Reshaping a nanobody against a Methylobacterium DUF6894 protein

The target, a DUF6894 family protein from an unclassified Methylobacterium (possibly a single domain of it): MSRFFFNVYDGVSAPDDTGTELANWQDARVAAINLAGSILRDEAHRIALSDEWHIEVTDERGLTLFRFDLFSTLSPVLTGGHGRSLDPFRR

The starting binder, a 125-residue nanobody: QVQLVESGGGVVQPGRSLRLSCAASGSTSIIFEMGWYRQAPGKQRELVASIVSFGDVPNYADSVKGRFTISRDNSKNTMYLQMNSLKPEDTAVYYCYAKAYYRSGGGTYIQENYWGQGTQVTVSS

This is the structural model for those sequences.
């Protein structure tokens, strides 16, 4: 068993200062991904499609073992981004 | 915010069993881990058992492996500790804890640890 620390970075937050005992880093990776999934579900109506955030798993010394990044990108078509205007009513 | 309420403590003879319960309530938090700590008089609080909400393998202190079993009932948001073959050295106040993430008003996720009030377990003849 080892102690792993699960830090969520989507802004300013307090880091995990107690940690969680898990058998190995693979279990810690699975736990981090499931935490990310829970956050995504909670934020489905609120997440801006271009927002970025990540989860970082560290050991007791603060060494990063695993980082899971989430980001989304809107098509320029949806943001009003320009390729070429074909709309005759748009200036 | 998470509120934790323990129950099921008591006085038992060595070799007997008890089952502790921890009911979790509160708004909008993502519970990442739940478990049990215990504190005997004059000693530091020590981990007894824990389980990650998304994991299938509990963690146990060596002193309780094979005797204690942690489990969850997600439909009731309740965690249990089945304590078998109790020994006098298991005498302590048992605290439920939870590690959870909640979204602050500013849109950031904050990790916090929550503790129950404690329930006394006494193993003596």
């Amino acid at each position: 068993m080892s102690r792993f620390f699960f830090n969520v970075y989507d802004g300013v937050s307090a880091p995990d200062d107690t940690g969680t005992e898990l058998a190995n880093w693979q279990d810690a990776r699975v736990a981090a991904i499931n935490l990310a999934g829970s956050i995504l579900r909670d934020e489905a109506h609120r997440i801006a499609l271009s927002d970025e955030w990540h989860i970082e798993v560290t050991d007791e010394r603060g060494l990063t073992l695993f980082r899971f990044d989430l980001f989304s990108t809107l098509s320029p078509v949806l943001t009003g981004g320009h390729g070429r205007s074909l709309d005759p009513f748009r200036r | 915010q998470v509120q934790l309420v323990e129950s099921g403590g008591g006085v038992v003879q060595p070799g007997r069993s008890l089952r502790l319960s921890c009911a979790a309530s509160g708004s909008t938090s993502i519970i990442f881990e739940m478990g049990w700590y215990r504190q005997a008089p004059g000693k530091q609080r020590e981990l007894v058992a824990s389980i990650v909400s998304f994991g299938d393998v509990p963690n146990y202190a060596d002193s309780v492996k094979g005797r204690f079993t942690i489990s969850r009932d997600n439909s009731k948001n309740t965690m249990y500790l089945q304590m078998n073959s109790l020994k006098p050295e298991d005498t302590a106040v048992y605290y439920c804890y939870a590690k959870a993430y909640y979204r602050s008003g500013g849109g950031t996720y904050i990790q916090e640890n929550y503790w129950g009030q404690g329930t006394q377990v006494t193993v003596s003849s």

The target site combines a helix bearing Ala31, Leu35, Ile39 and Glu43, strands bearing Phe6, Val8, Thr20 and Leu22, and loops bearing the acidic Asp10 and Asp16. The nanobody reaches it with all three binding loops, CDR1, CDR2 and CDR3. Numbering runs sequentially along each chain, without an antibody scheme.

All structures and binding effects here are computed, not measured, and may be mistaken. Each trial alters the baseline, the best design so far. Swapped residues always belong to the nanobody, and the residues they touch to the target.

The first trial is Phe54→Leu + Tyr101→His + Ile110→Ala. Phe54 in CDR2 rests on target Asn34 and Leu35. In CDR3, Tyr101 hydrogen-bonds to the Phe6 backbone and lies against Val8 and Leu35, while Ile110 has no stable partner. The combination is predicted to be deleterious. Leu54 trades Leu35 for Ser38, Ala110 grazes Ala14, and His101 keeps only Leu35, probably lacking tyrosine's reach. Contacts elsewhere with target Val12, Leu22 and Glu43 also lapse.

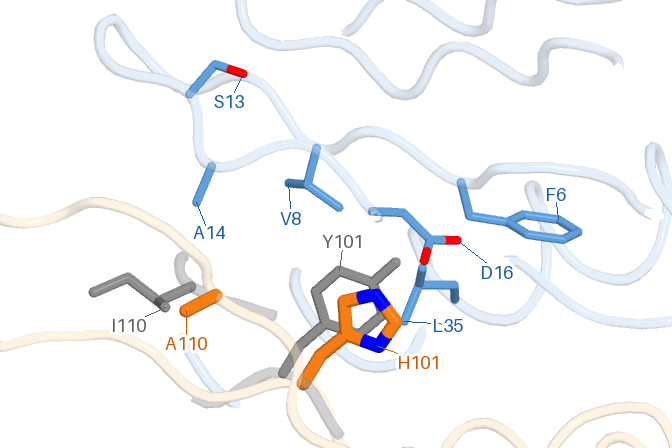
Tyr101→His + Ile110→Ala near target Phe6, Val8, Ala14 and Leu35, with old side chains gray, new ones orange and target residues blue. Throughout, dashed lines are the polar contacts of just the one model drawn; some don't hold up in repeat predictions, and the text doesn't count them.

Next comes Thr28→Ala + Lys99→Gln + Tyr101→Phe + Arg103→Thr. Thr28 in CDR1 only brushes target Asp42, but in CDR3 Lys99 and Arg103 form salt bridges with Asp16 and Glu43, and Tyr101 bonds to Phe6. The predicted effect is strongly deleterious, and no reliable binding pose emerges. Removing two positive charges and a hydroxyl together may strip away too many polar anchors.

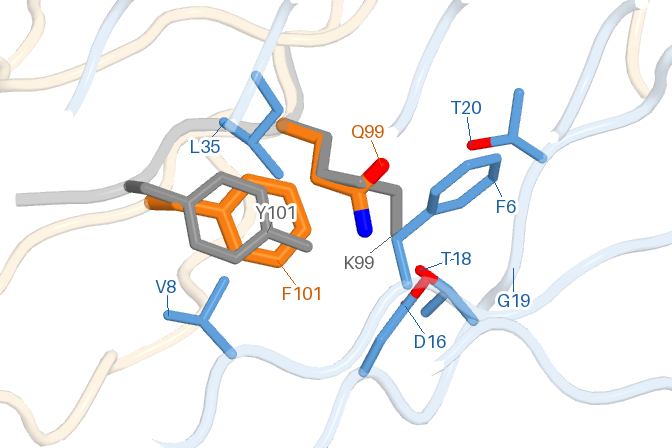
Lys99→Gln + Tyr101→Phe overlaid on the baseline pose, near target Phe6, Asp16 and Thr18.

The third trial makes Val52→Leu + Tyr109→Ile + Gln111→Ser + Glu112→Tyr. Val52 in CDR2 touches target Leu22. In CDR3, Tyr109 contacts Val8 and Ile39 and hydrogen-bonds to Asp10 and Glu43, Gln111 skims the Asp16 loop, and Glu112 has no lasting contact. These swaps are predicted to be beneficial and enter the baseline. Leu52 keeps Leu22, Ile109 keeps Val8 and Ile39, and Ser111 and Tyr112 touch little or nothing. The nanobody's Arg103 gains a salt bridge to Asp10 and its Ile110 meets Ala14, although Thr108 loses its bond to Val12. A smaller hydrophobic residue at 109 may let CDR3 settle differently, but no swap is isolated.

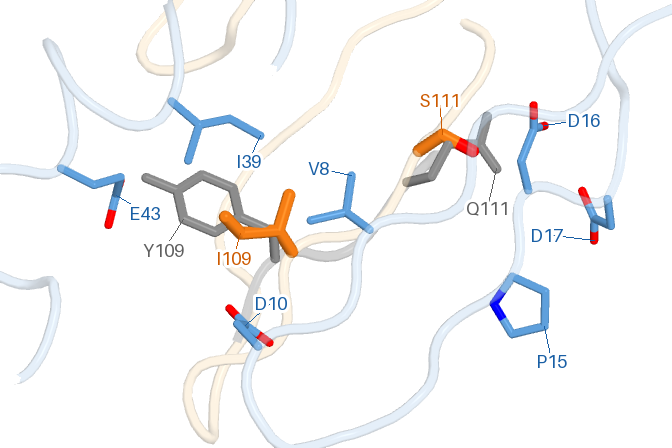
Tyr109→Ile + Gln111→Ser near target Val8, Asp10, Asp16, Ile39 and Glu43.

Glu33→Gly + Tyr101→Val alters the CDR1 residue that hydrogen-bonds to target Thr20 and the ring spanning Phe6, Val8 and Leu35. This pair is predicted to be severely deleterious. The complex cannot be modelled with confidence, perhaps because neither new residue can supply the old side-chain bond.

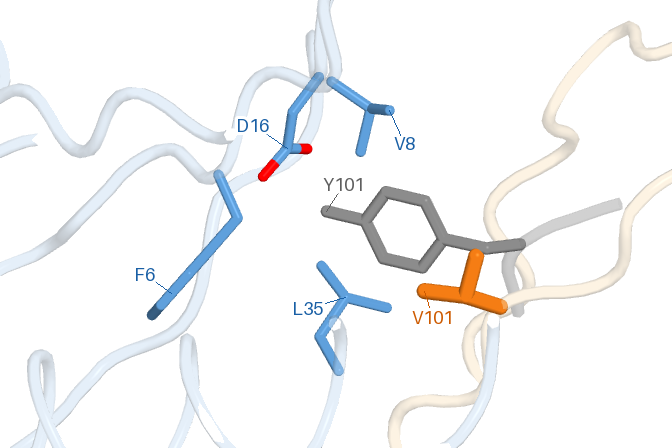
Tyr101→Val near target Phe6, Val8 and Leu35.

Tyr101→Leu + Arg103→Asp + Gly107→Pro stays within CDR3. Tyr101 holds the Phe6 backbone, Arg103 pairs with target Asp10 and Glu43, and Gly107 just reaches Asp10. The prediction is heavily deleterious. The nanobody shifts: Leu101 lies against Asp16 and Leu35, Asp103 moves to Val12, Ser13 and Arg46, and Pro107 has no steady partner. Aspartate is plausibly repelled by the acids that arginine engaged.

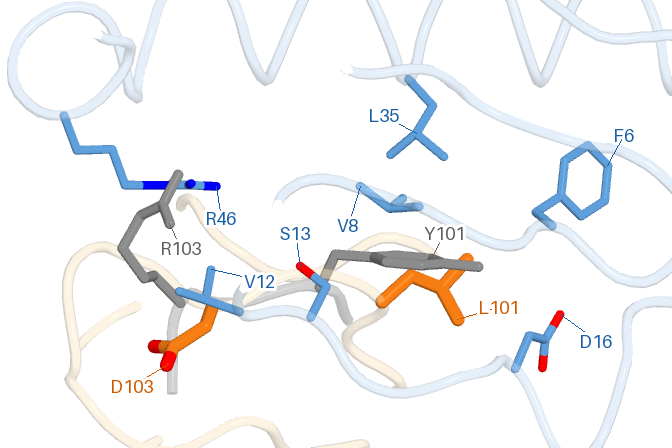
Tyr101→Leu + Arg103→Asp near target Val12, Ser13, Asp16, Leu35 and Arg46.

Further along CDR3 is Thr108→Val + Ile109→Val + Ser111→Leu + Asn113→Phe. Thr108 and Ser111 make only glancing contacts, Ile109 covers target Val8 and Ile39, and Asn113 hydrogen-bonds to Thr18. The set is predicted to be strongly deleterious, leaving no dependable pose. Valine's shorter reach at 109 and phenylalanine's lack of a polar group at 113 are both suspects.

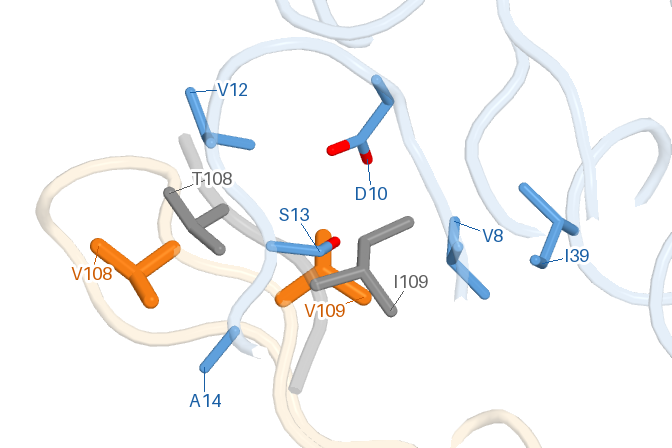
Ile109→Val + Thr108→Val near target Val8, Val12, Ala14 and Ile39.

In Phe32→Trp + Leu52→Pro, the original CDR1 ring nestles among target Phe6, Thr20, Ala31 and Leu35, and Leu52 touches Leu22. A large deleterious effect is predicted, with the nanobody's placement uncertain. Tryptophan may overfill that hollow, or proline may distort CDR2.

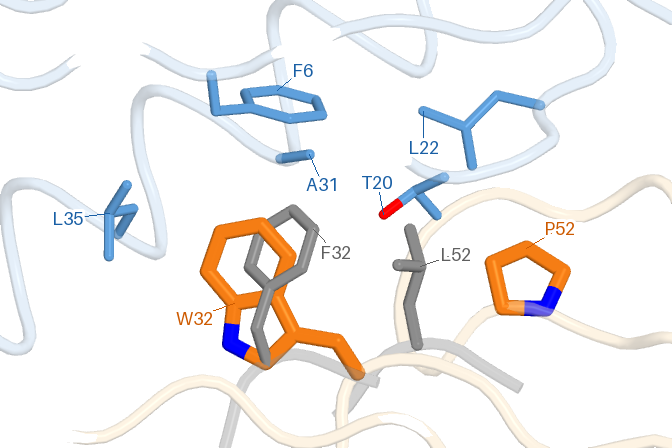
Phe32→Trp + Leu52→Pro near target Phe6, Thr20, Leu22, Ala31 and Leu35.

The eighth trial is Lys99→Asp + Tyr101→Ala + Ile109→Leu. Lys99 now engages target Asp16, Thr20 and the Gly19 backbone, while Tyr101 and Ile109 share Val8. It is predicted to be highly deleterious, and no convincing complex forms. Aspartate would put like charge beside Asp16, and alanine would vacate the ring's space.

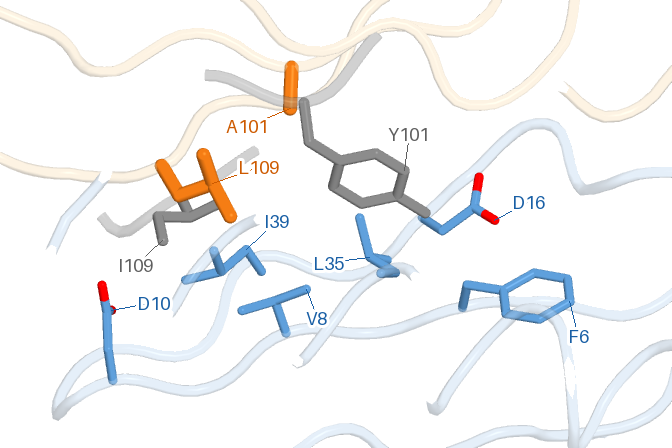
Ile109→Leu + Tyr101→Ala overlaid on the baseline pose, near target Phe6, Val8, Leu35 and Ile39.

Lys99→Ala + Tyr101→Asp + Gly107→Thr revisits the partners of target Asp16 and Phe6, plus the glycine beside Asp10. The predicted result is sharply deleterious, without a trustworthy pose. Likely costs include the lost salt bridge and a charge placed against hydrophobic Val8 and Leu35.

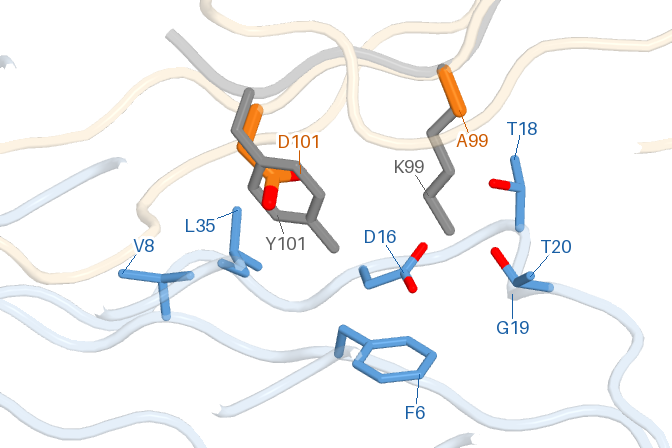
Lys99→Ala + Tyr101→Asp overlaid on the baseline pose, near target Val8, Asp16 and Leu35.

Glu33→Lys + Phe54→Ile + Gly107→Tyr involves all three loops. Glu33 bonds to target Thr20, Phe54 lies along Asn34, Leu35 and Ser38, and Gly107 grazes Asp10. Together the swaps are predicted to be strongly deleterious, and the binding mode is unresolved. Charge reversal at 33 could disturb the Thr20 bond, though bulk at 107 could also matter.

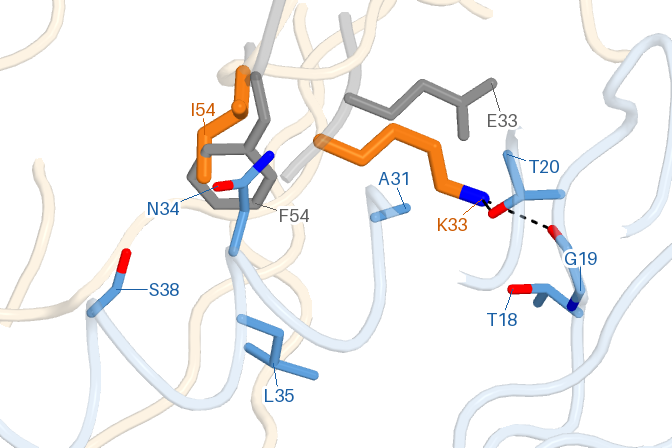
Phe54→Ile + Glu33→Lys near target Thr20, Asn34, Leu35 and Ser38.

With Ile30→Met + Phe54→Tyr + Ser111→Arg, the old residues are a CDR1 contact with target Ser38 and Ile39, the ring on the same helix, and a light contact with Asp16. The effect is predicted to be very deleterious. No credible pose results, and the earlier contacts do not explain why.

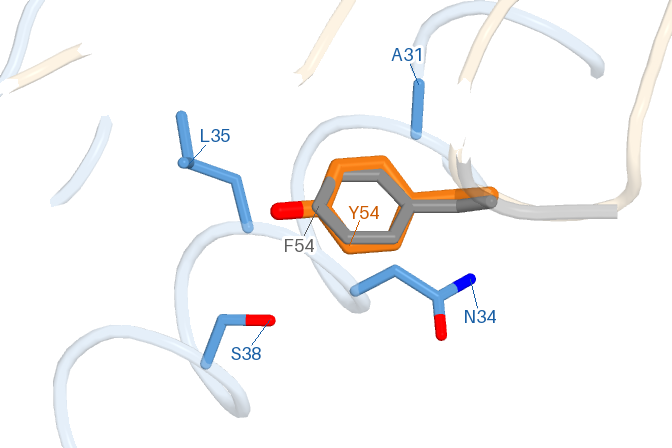
Phe54→Tyr overlaid on the baseline pose, near target Asn34, Leu35 and Ser38.

Phe54→Asn + Thr108→Ser replaces the ring on target Asn34, Leu35 and Ser38 and a threonine that brushes Val12 and Ala14. This is predicted to be neutral, so the baseline stays. Asn54 keeps Asn34 and hydrogen-bonds to Ser38, while Ser108 rests on Val12. The new bond may offset the lost Leu35 contact on this partly polar surface.

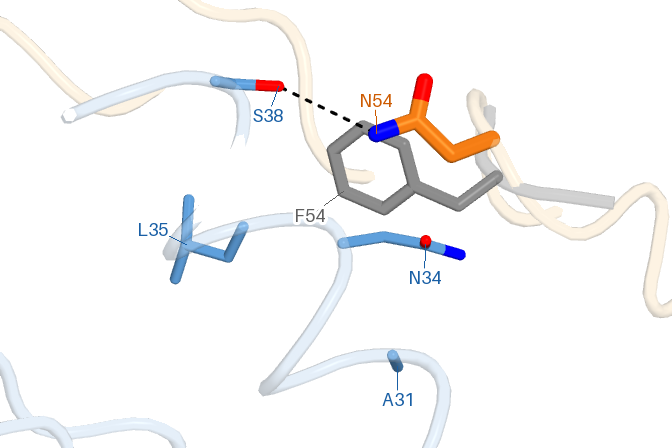
Phe54→Asn near target Asn34, Leu35 and Ser38.

Ile30→Val + Phe54→Tyr + Tyr101→Arg changes two residues flanking target Ser38 and the tyrosine bonded to Phe6. The calculation calls it severely deleterious and finds no reliable pose. Arginine probably suits Val8 and Leu35 poorly, although Tyr54 has now appeared in two such outcomes.

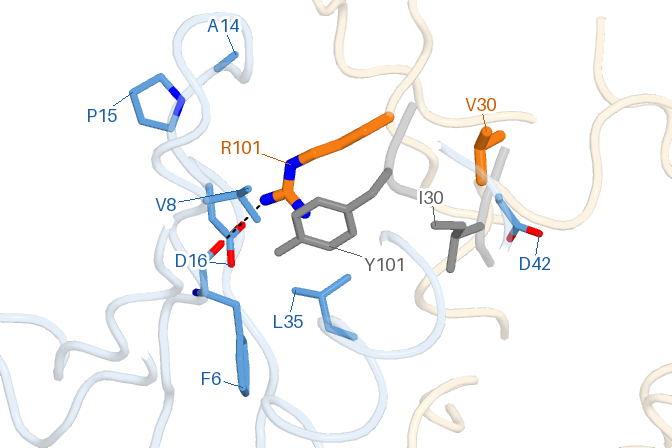
Tyr101→Arg + Ile30→Val near target Phe6, Val8, Leu35 and Asp42.

The fourteenth trial is Arg103→Tyr + Asn113→Gln. Arg103 pairs with target Asp10 and Glu43 but also sits close to positively charged Arg46, and Asn113 bonds to Thr18. The pair is predicted to be beneficial and is carried forward. Tyr103 hydrogen-bonds to Asp10 and lies against Glu43, Arg46 and Ile47, while Gln113 keeps the Thr18 bond. A large neutral ring plausibly suits this mixed-charge patch, covering it without repulsion, though Gln113 may contribute too.

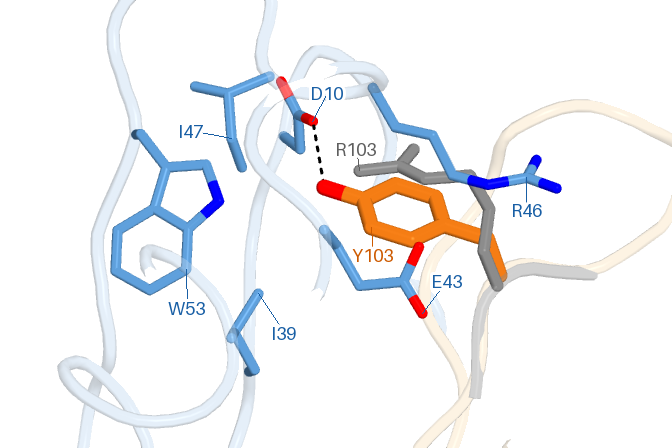
Arg103→Tyr near target Asp10, Glu43, Arg46 and Ile47.

Then comes Ile30→Thr + Phe54→Gln + Lys99→Glu + Tyr103→Asn. Ile30 and Phe54 touch the target's helix around Ser38, Lys99 pairs with Asp16, and Tyr103 spans Asp10 to Ile47. These are predicted to be strongly deleterious, with no well-defined complex. Glutamate would likely repel Asp16, and the other swaps all shed hydrophobic surface.

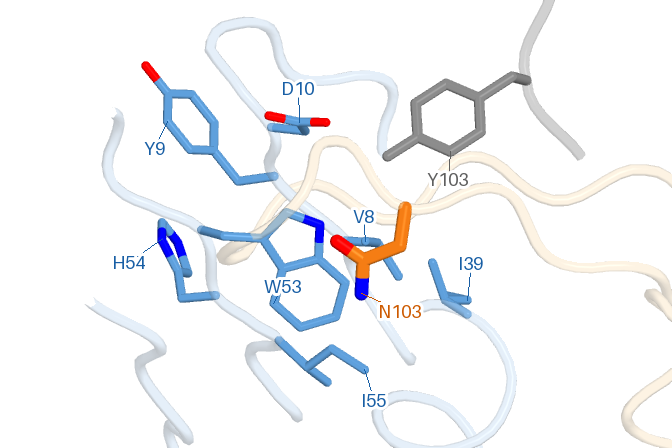
Tyr103→Asn overlaid on the baseline pose, near target Val8, Asp10, Ile39 and Trp53.

Gly55→Pro + Val57→Leu + Asn59→Leu is confined to CDR2. Gly55 has no regular partner, Val57 skims target Asp27, and Asn59 touches Met1 and Glu21. The trio is predicted to be beneficial and becomes the baseline. Pro55 meets target Val30, Leu57 settles against Asp27, and Leu59 extends its contacts to Leu22 and Ala23. The nanobody's framework Tyr37 also gains a hydrogen bond to Arg3. Added nonpolar bulk seems to fill a loosely covered edge, and proline may stiffen the loop.

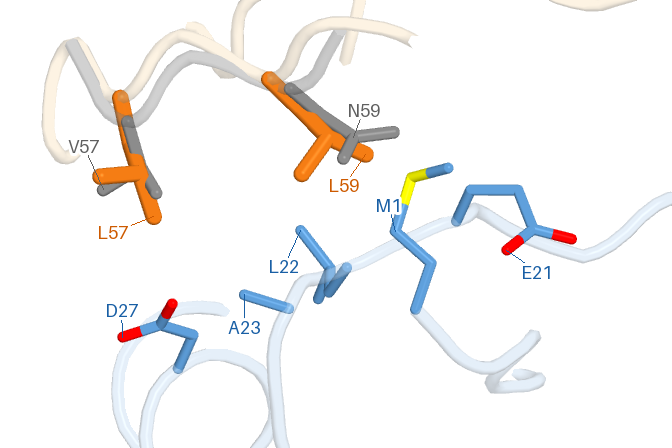
Asn59→Leu + Val57→Leu near target Met1, Glu21, Leu22, Ala23 and Asp27.

Phe54→Glu + Leu59→Asn + Tyr103→Arg replaces the ring on target Leu35, the leuc­ine spanning Met1 and Glu21 to Ala23, and the tyrosine reaching Ile47. The predicted effect is deleterious. Glu54 retains only Asn34, and Asn59 bonds to the Glu21 backbone but gives up Leu22 and Ala23. Arg103 recovers both salt bridges along with its like-charged neighbor Arg46. The polar gains apparently do not repay the lost packing.

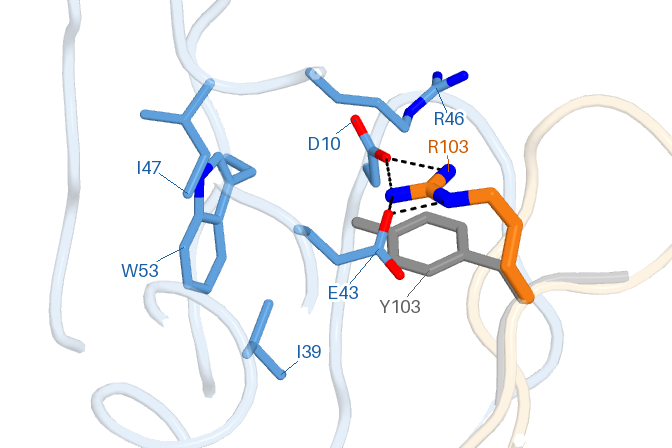
Tyr103→Arg near target Asp10, Glu43, Arg46 and Ile47.

In Tyr103→Glu + Ile109→Val + Ile110→Val, the tyrosine bonds to target Asp10, Ile109 covers Val8 and Ile39, and Ile110 rests on Ala14. This is predicted to be deleterious. Glu103 touches only Arg46, Val109 loses Ile39, Val110 hardly reaches Ala14, and the nanobody's Tyr37 releases Arg3. The valines seem too short, and glutamate is probably unwelcome near Asp10 and Glu43.

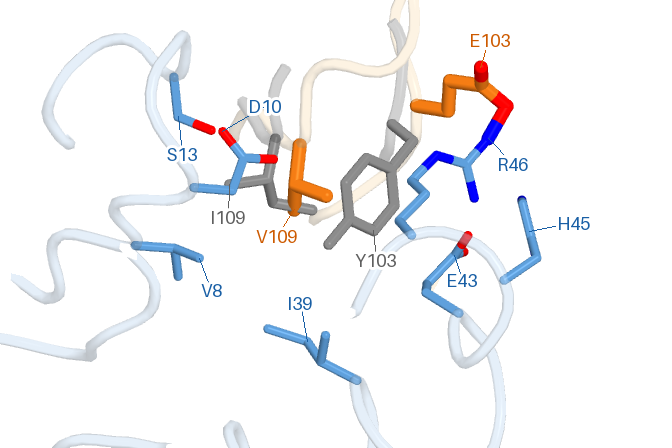
Tyr103→Glu + Ile109→Val near target Val8, Asp10, Ile39, Glu43 and Arg46.

Ile30→Trp + Glu33→Gln + Tyr101→Glu alters the contacts with target Ile39, Thr20 and Phe6, respectively. The outcome is predicted to be heavily deleterious, with no secure pose. Tryptophan may crowd the helix, and glutamate would bring charge to a hydrophobic patch.

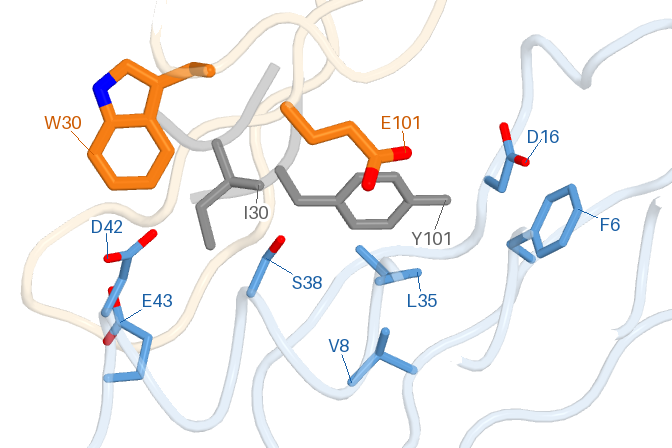
Ile30→Trp + Tyr101→Glu near target Phe6, Val8, Leu35 and Ser38.

The best design overall comes from the sixteenth trial and also carries the swaps of the third and fourteenth. Its interface is modelled with confidence, and it is predicted to bind far better than the start.

Its sequence: QVQLVESGGGVVQPGRSLRLSCAASGSTSIIFEMGWYRQAPGKQRELVASILSFPDLPLYADSVKGRFTISRDNSKNTMYLQMNSLKPEDTAVYYCYAKAYYYSGGGTIISYQYWGQGTQVTVSS

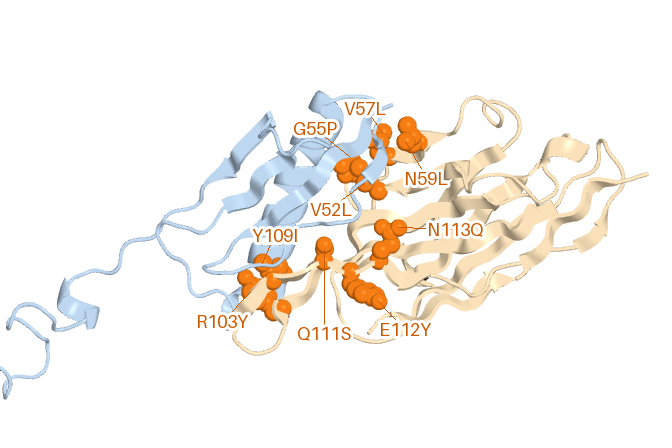
The final complex, with the target pale blue, the nanobody pale orange and side chains that differ from the start as orange spheres.

The predictions favor a hydrophobic center over target Phe6, Val8, Leu35 and Ile39, supplied by the nanobody's Ile30, Phe32, Tyr101 and Ile109. Tyr101 adds a bond to the Phe6 backbone, and every trial replacing it fares worse, though always alongside other swaps. Around this center they favor a positive Lys99 facing target Asp16, Glu33 bonding to Thr20, and an amide at 113 for Thr18. The mixed charges of target Asp10, Glu43 and Arg46 appear best served by neutral, aromatic Tyr103.

In CDR2, the favored pattern is leucine at 52, 57 and 59 with proline at 55, covering the target from Met1 and Leu22 to Val30. Position 54 appears to accept either phenylalanine or an asparagine that bonds to Ser38. As far as these combined swaps can show, the things to avoid are acids at 99 or 103, charge or small side chains at 101, shortening Ile109, and tryptophan at 30 or 32.